# A nanobody against the chaperone modulatory protein CbpM

The target is CbpM, a chaperone modulatory protein from Yersiniaceae, and the sequence used may represent a single domain.

Target sequence: MMNKEITFTLVELCQRVDLSQDELIEIVELGVIVPLQPEQPSWEFDYPALSHLRRARRLRAELDLDWPGIAMALTLLDRVDDLQKENRQLRRQLERFLQTPEAR

The binder is a 116-residue nanobody, numbered sequentially along its chain and not by an antibody scheme.

Starting design: QVQLQESGGGLVQPGGSLRLSCAASGDISSFVLSGWYRQSPGKQRELVATIVSGVGAFHVYSVKGRFTISRENAKNAWYLQMNSLKPEDTGVYYCHAYSNSRGSSWGQGTQVTVSS

Computed backbone of the complex, before any changes:
């Protein structure tokens, strides 16, 4: 059996997350999820795409934004998380540098 | 579970100003978004402005240049300064907070009425 990763069509994703086809097409066009071969007329998605779609739907309920707003929010929230991690890492490095005795 | 309380709403003539305040019941340092939404009569609630932690402020186009959002971490509060108010700004204004660990919190709303 040459069965690989499970994939989903657009229609199957709609059923899994209770979204309309028009909404899902908009979500893909906004770049919130990316099909495996975006240039193909028949889109297929993997499990990571389904997981990301569920996160986007949950966030829409929490932020009360339209899909363009959610696309921007996801990008910005991920950027904030990255910046916070980098800031903590840099602060630790600076603290170690300031506490390290310097060679004469 | 952080409770949010709005204040500063009221009746104002076109061209006037109001300042809304949102007071949080606890520490706000974890809020990634701290913002304001409004709901005009007959419309869905919409974002007005939000502060994105570590990035800056975002204002929707219809209020850009007239409204300014700010946040004071030491006071567990954020504000919306509304200048050059127009009748179309009339609505219920809600403060909103979001963190990755707790999700969203919403205030109960404060009425802003701009009447000619």
């Amino acid at each position: 059996m040459m069965n690989k990763e499970i994939t989903f069509t657009l229609v199957e994703l709609c059923q899994r997350v209770d979204l309309s086809q028009d909404e899902l097409i908009e979500i893909v066009e906004l770049g919130v999820i990316v099909p495996l071969q975006p240039e193909q007329p028949s889109w297929e998605f993997d499990y990571p795409a389904l997981s990301h779609l569920r996160r986007a739907r949950r966030l829409r309920a929490e932020l009360d934004l339209d899909w363009p707003g959610i696309a921007m929010a996801l990008t910005l929230l991920d950027r904030v998380d990255d910046l916070q991690k980098e800031n903590r890492q840099l602060r630790r490095q600076l603290e170690r540098f300031l506490q390290t005795p310097e060679a004469r | 579970q952080v409770q949010l309380q709005e204040s500063g709403g009221g009746l104002v003539q076109p061209g006037g100003s109001l300042r809304l305040s949102c007071a949080a019941s606890g520490d706000i340092s974890s809020f990634v978004l701290s913002g304001w939404y409004r709901q005009s009569p007959g419309k869905q609630r919409e974002l007005v402005a939000t502060i994105v932690s570590g990035v800056g402020a975002f204002h929707v186009y219809s209020v850009k240049g007239r409204f300014t959002i700010s946040r004071e971490n030491a006071k567990n509060a954020w504000y919306l300064q509304m200048n050059s108010l127009k009748p179309e700004d009339t609505g219920v204004y809600y403060c909103h907070a979001y963190s990755n660990s707790r999700g969203s919190s919403w205030g109960q709303g404060t009425q802003v009425t701009v009447s000619s």

The site is mostly helical. The target's Leu59, Leu63, Leu77 and Val80 offer a hydrophobic surface, bordered by Glu62 and a loop carrying Asp64 and Leu65. All structures and binding changes here come from computational prediction, with no laboratory measurement. Each candidate makes one replacement in the baseline, the best design up to that point.

## CDR2 and CDR3 across the site

The first candidate, S53F, replaces a CDR2 serine that grazes the target's Val80 and Gln84. It scores below the baseline. The model cannot place the variant reliably, perhaps because a phenyl ring is too bulky here.

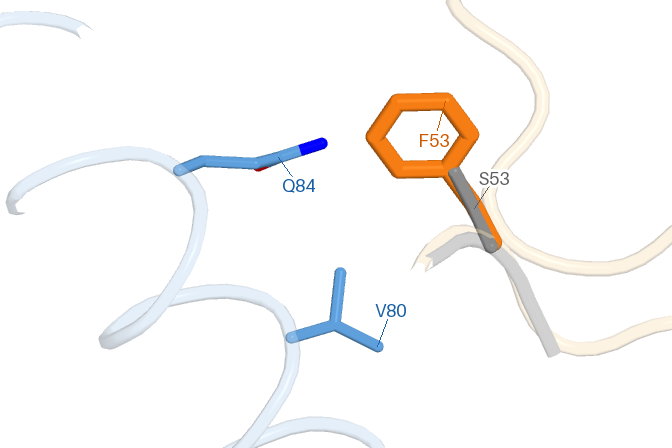
S53F beside the target's Val80 and Gln84, with the old side chain in gray, the new one in orange and target residues in blue. In every panel, a dashed line is a polar contact in that particular model; the description keeps to bonds found in a majority of the models.

Y98I changes a CDR3 tyrosine that rests against the target's Leu59, Glu62, Leu63 and Leu77. Predicted binding is weaker, and the binding position is uncertain. A short, branched isoleucine probably cannot cover the surface that the ring spans.

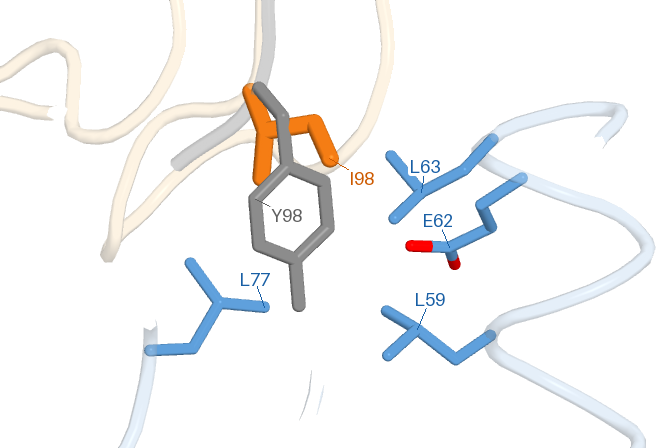
Y98I, overlaid on the earlier design's pose, with the target's Leu59, Glu62, Leu63 and Leu77.

In CDR2, G54H adds a side chain where glycine only brushes the target's Leu83. The predicted effect is positive, and this candidate becomes the baseline. His54 packs against Leu83 and Gln84, and its flat, partly polar ring plausibly suits this pairing of a hydrocarbon and an amide.

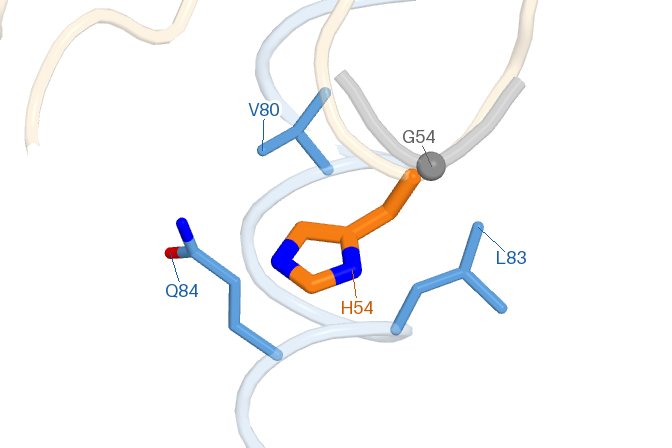
G54H with the target's Val80, Leu83 and Gln84.

G103L replaces a CDR3 glycine in marginal contact with the target's Glu62. It scores far below the baseline. No dependable binding position emerges, and one possibility is that the loop needs glycine's flexibility.

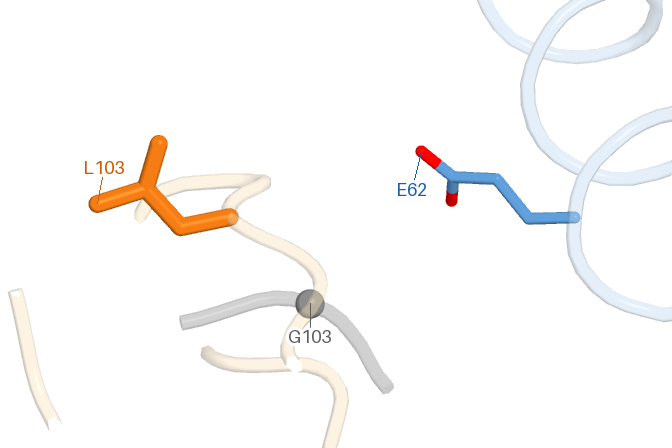
G103L next to the target's Glu62.

## CDR1 and CDR2 along the Val80 helix

The binder's Val32, in CDR1, lies against the target's Leu77 and Val80. With V32Q, predicted binding is stronger, so the replacement joins His54 in the baseline. Gln32 keeps both contacts and adds a hydrogen bond to the target's Asp81. Its methylene groups appear to take over valine's packing while the amide reaches a polar partner.

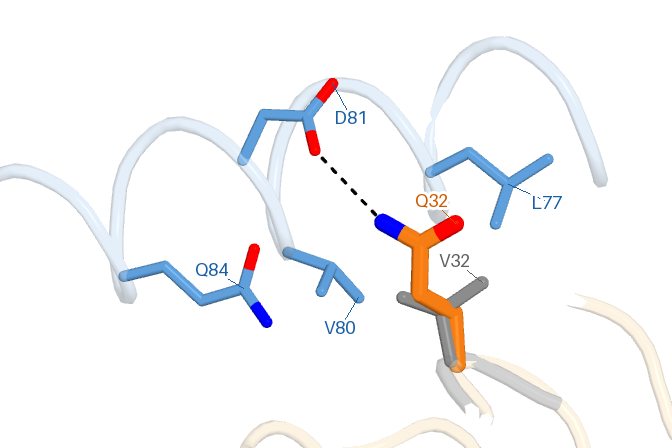
V32Q among the target's Leu77, Val80, Asp81 and Gln84.

V55I adds one carbon to a CDR2 valine that touches the target's Arg79. This candidate scores above the baseline and is carried forward. Ile55 contacts both Arg79 and Val80, and the binder's Phe58 now meets the target's Leu76. The longer side chain may fill a gap and help seat the loop.

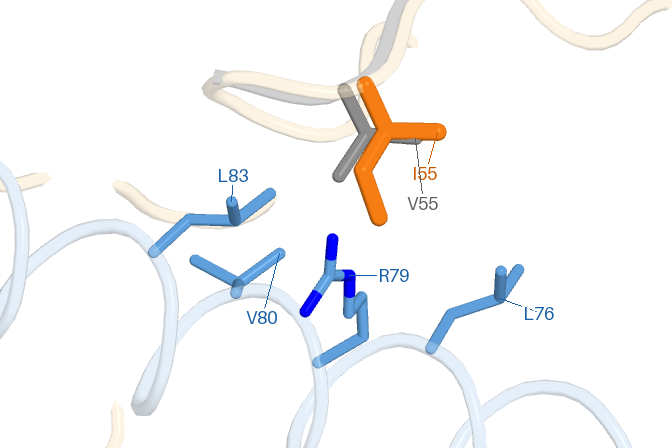
V55I with the target's Leu76, Arg79, Val80 and Leu83.

I55E puts a carboxylate in place of that isoleucine, between the target's Arg79 and Val80. The predicted effect is strongly negative, and the model finds no convincing arrangement of the complex. Although a nearby arginine could offer a salt bridge, this position seems to depend on nonpolar packing, probably against the arginine's hydrocarbon stem.

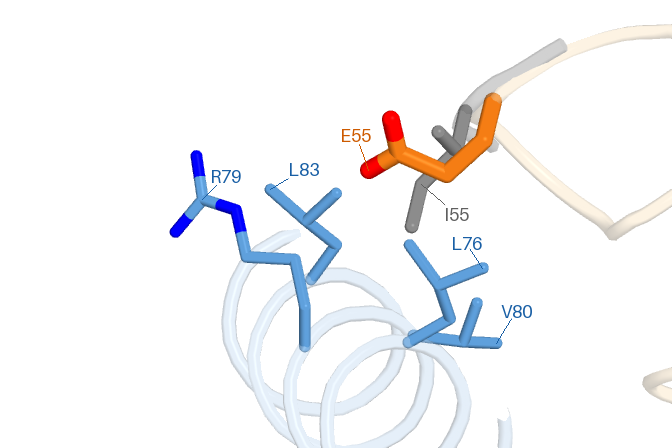
I55E facing the target's Leu76, Arg79, Val80 and Leu83.

H54W enlarges the binder's ring that lies on the target's Leu83 and Gln84. Predicted binding is much weaker, with no reliable placement. Since histidine outperforms both glycine and tryptophan, the space may accommodate one small ring but not two fused ones.

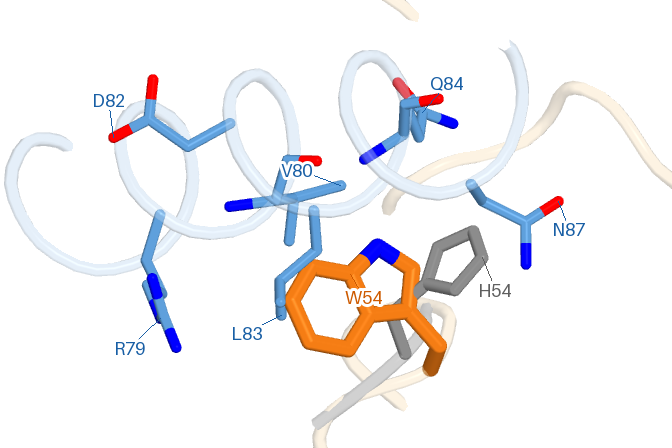
H54W, overlaid on the earlier design's pose, with the target's Arg79, Val80, Asp82, Leu83, Gln84 and Asn87.

## CDR3 around Glu62

S104W replaces a binder serine that sits against the target's Glu62 and hydrogen-bonds to both its backbone and its side chain. The candidate scores far below the baseline. Its position on the target is unresolved, but tryptophan removes the hydroxyl and probably crowds a close polar fit.

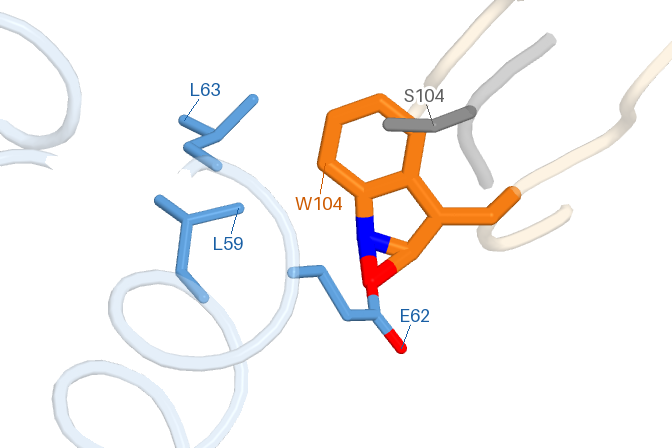
S104W near the target's Leu59, Glu62 and Leu63.

The binder's His96 also hydrogen-bonds to the backbone of Glu62. H96D has a large negative effect on predicted binding and leaves the complex poorly defined. Aspartate normally cannot donate a hydrogen bond to a backbone carbonyl, and its charge may be repelled by this acidic part of the target.

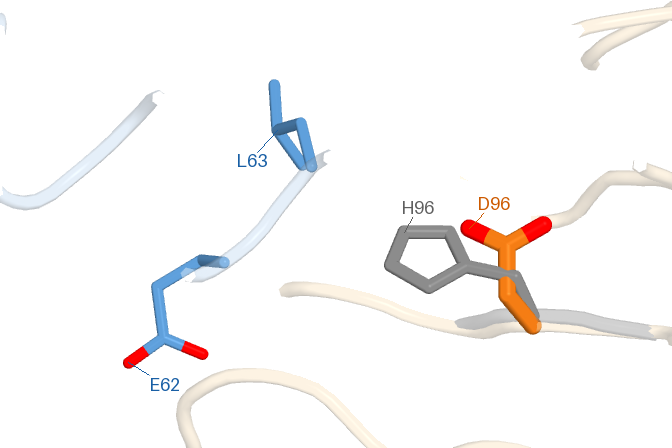
H96D, overlaid on the earlier design's pose, with the target's Glu62 and Leu63.

G103P returns to the binder glycine that skims Glu62. Predicted binding is far weaker, and the model settles on no trustworthy placement. Proline restricts the backbone and lacks an amide hydrogen, either of which could disturb the loop beside Ser104.

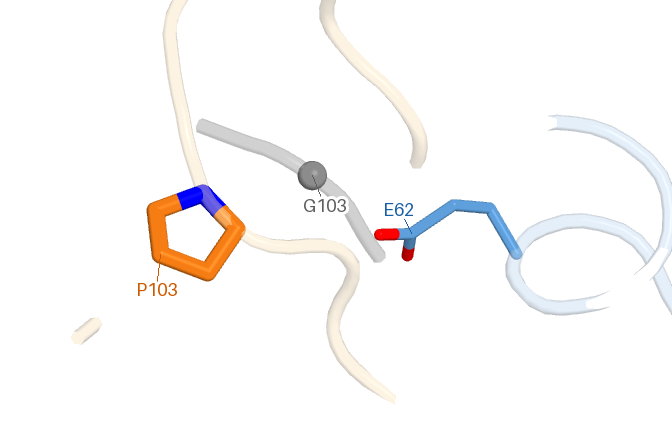
G103P, overlaid on the earlier design's pose, beside the target's Glu62.

## The leucine surface and its edges

V52T swaps a methyl group for a hydroxyl on a CDR2 valine that packs against the target's Leu76. It scores well below the baseline. Thr52 touches Val80 instead, while the binder's Phe58 moves from Leu76 to the target's Met72. Valine and threonine have nearly the same shape, so the added polarity is the likely cause.

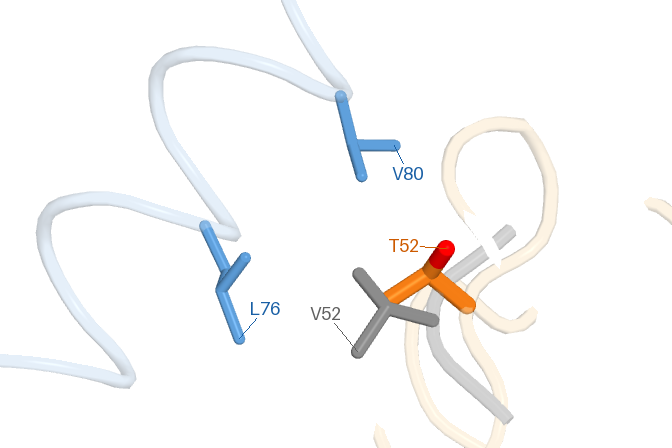
V52T with the target's Leu76 and Val80.

Y98M puts a flexible chain in place of the binder tyrosine covering the target's Leu59, Glu62, Leu63 and Leu77. The predicted effect is sharply negative, and the variant cannot be positioned with confidence. Together with Y98I, this suggests that hydrophobicity alone is insufficient and that tyrosine's broad ring, or possibly its hydroxyl, matters.

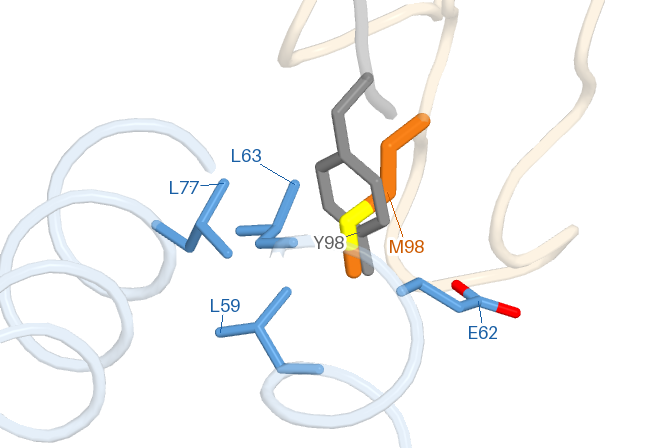
Y98M among the target's Leu59, Glu62, Leu63 and Leu77.

G103L now appears in a baseline that includes Gln32 and Ile55, with the binder's Gly103 still only brushing Glu62. Predicted binding is again much weaker. This time Leu103 is modelled against Glu62, but the binder's Phe58 loses its contact with Leu76. Added bulk may shift the whole nanobody, and the leucine and proline results both fit a need for a small, flexible residue.

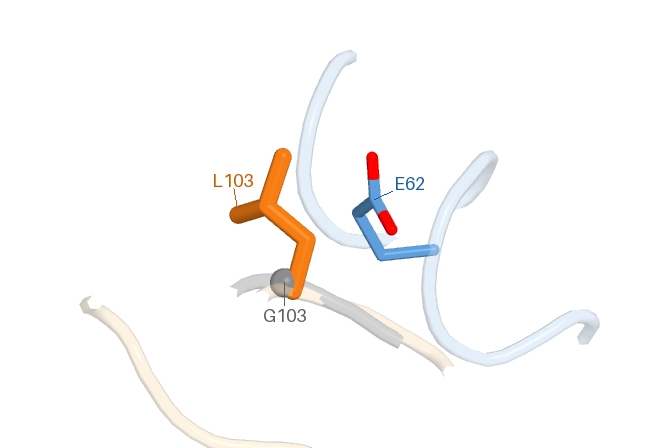
G103L alongside the target's Glu62.

F58A removes the CDR2 ring that rests on the target's Leu76. The candidate scores below the baseline. Ala58 makes no lasting contact with the target, so the lost hydrophobic packing probably explains the decline.

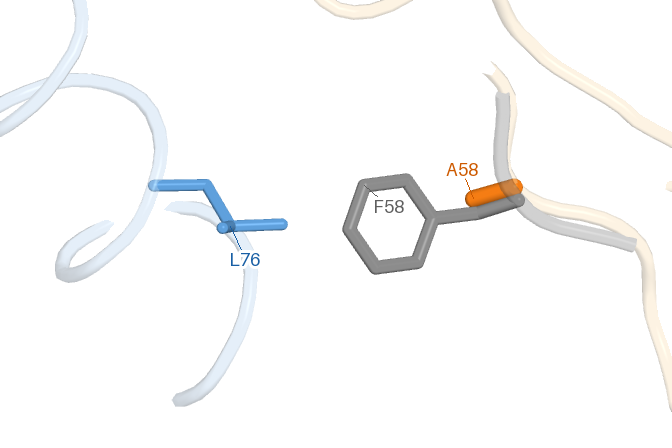
F58A near the target's Leu76.

S30E introduces a charge at a CDR1 serine that lightly touches the target's Gln84. Predicted binding is essentially unchanged, and the baseline keeps its serine. Glu30 has no persistent target contact and probably faces solvent.

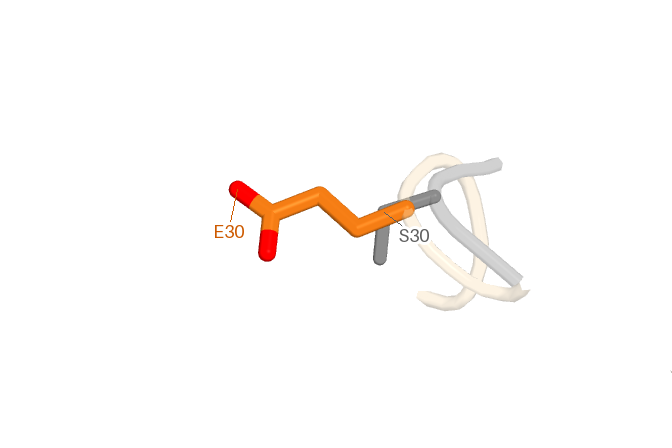
S30E, with no target residue close enough to be drawn.

## The whole interface

The best design combines G54H, V32Q and V55I. It scores far above the starting design, and its predicted interface is moderately confident.

Final design: QVQLQESGGGLVQPGGSLRLSCAASGDISSFQLSGWYRQSPGKQRELVATIVSHIGAFHVYSVKGRFTISRENAKNAWYLQMNSLKPEDTGVYYCHAYSNSRGSSWGQGTQVTVSS

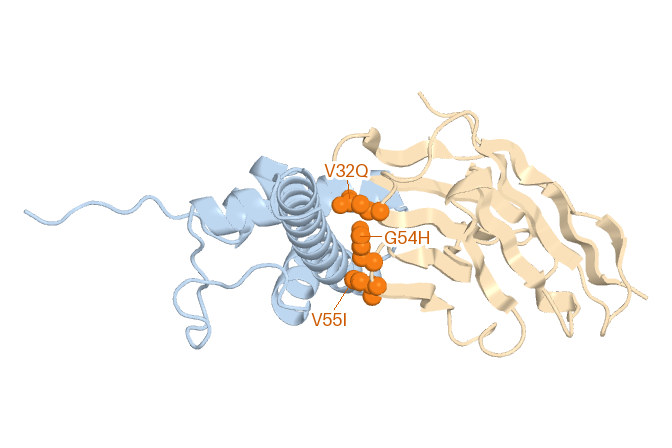
The final complex, with the target in pale blue, the binder in pale orange and side chains that differ from the start as orange spheres.

The predictions favor broad coverage of the target's hydrophobic surface. The binder's Tyr98 spans Leu59, Leu63 and Leu77, while nonpolar Val52 and aromatic Phe58 cover Leu76. Farther along that helix, they favor isoleucine at binder position 55 against Arg79 and Val80, and a compact histidine at 54 against Leu83 and Gln84.

Around this surface, the predictions favor hydrogen-bond donors. The binder's Gln32 packs on Leu77 and Val80 and, in the final model, bonds to both Asp81 and Gln84. His96 and the small Ser104 hold the target's Glu62.

Other modelled contacts are untested by replacement. The binder's Leu33 meets Leu63 and Leu77, and its Asn100 bonds to Asp81. From the framework, Tyr37, Leu47 and Trp106 cover the target's Leu63 to Leu65 stretch, and Arg45 forms a salt bridge with Asp64.

On the binder, the predictions disfavor large aromatics at 53, 54 and 104, acids at 55 and 96, and a hydroxyl at 52. They also disfavor removing the rings at 58 and 98, or exchanging Gly103 for a bulky or rigid residue.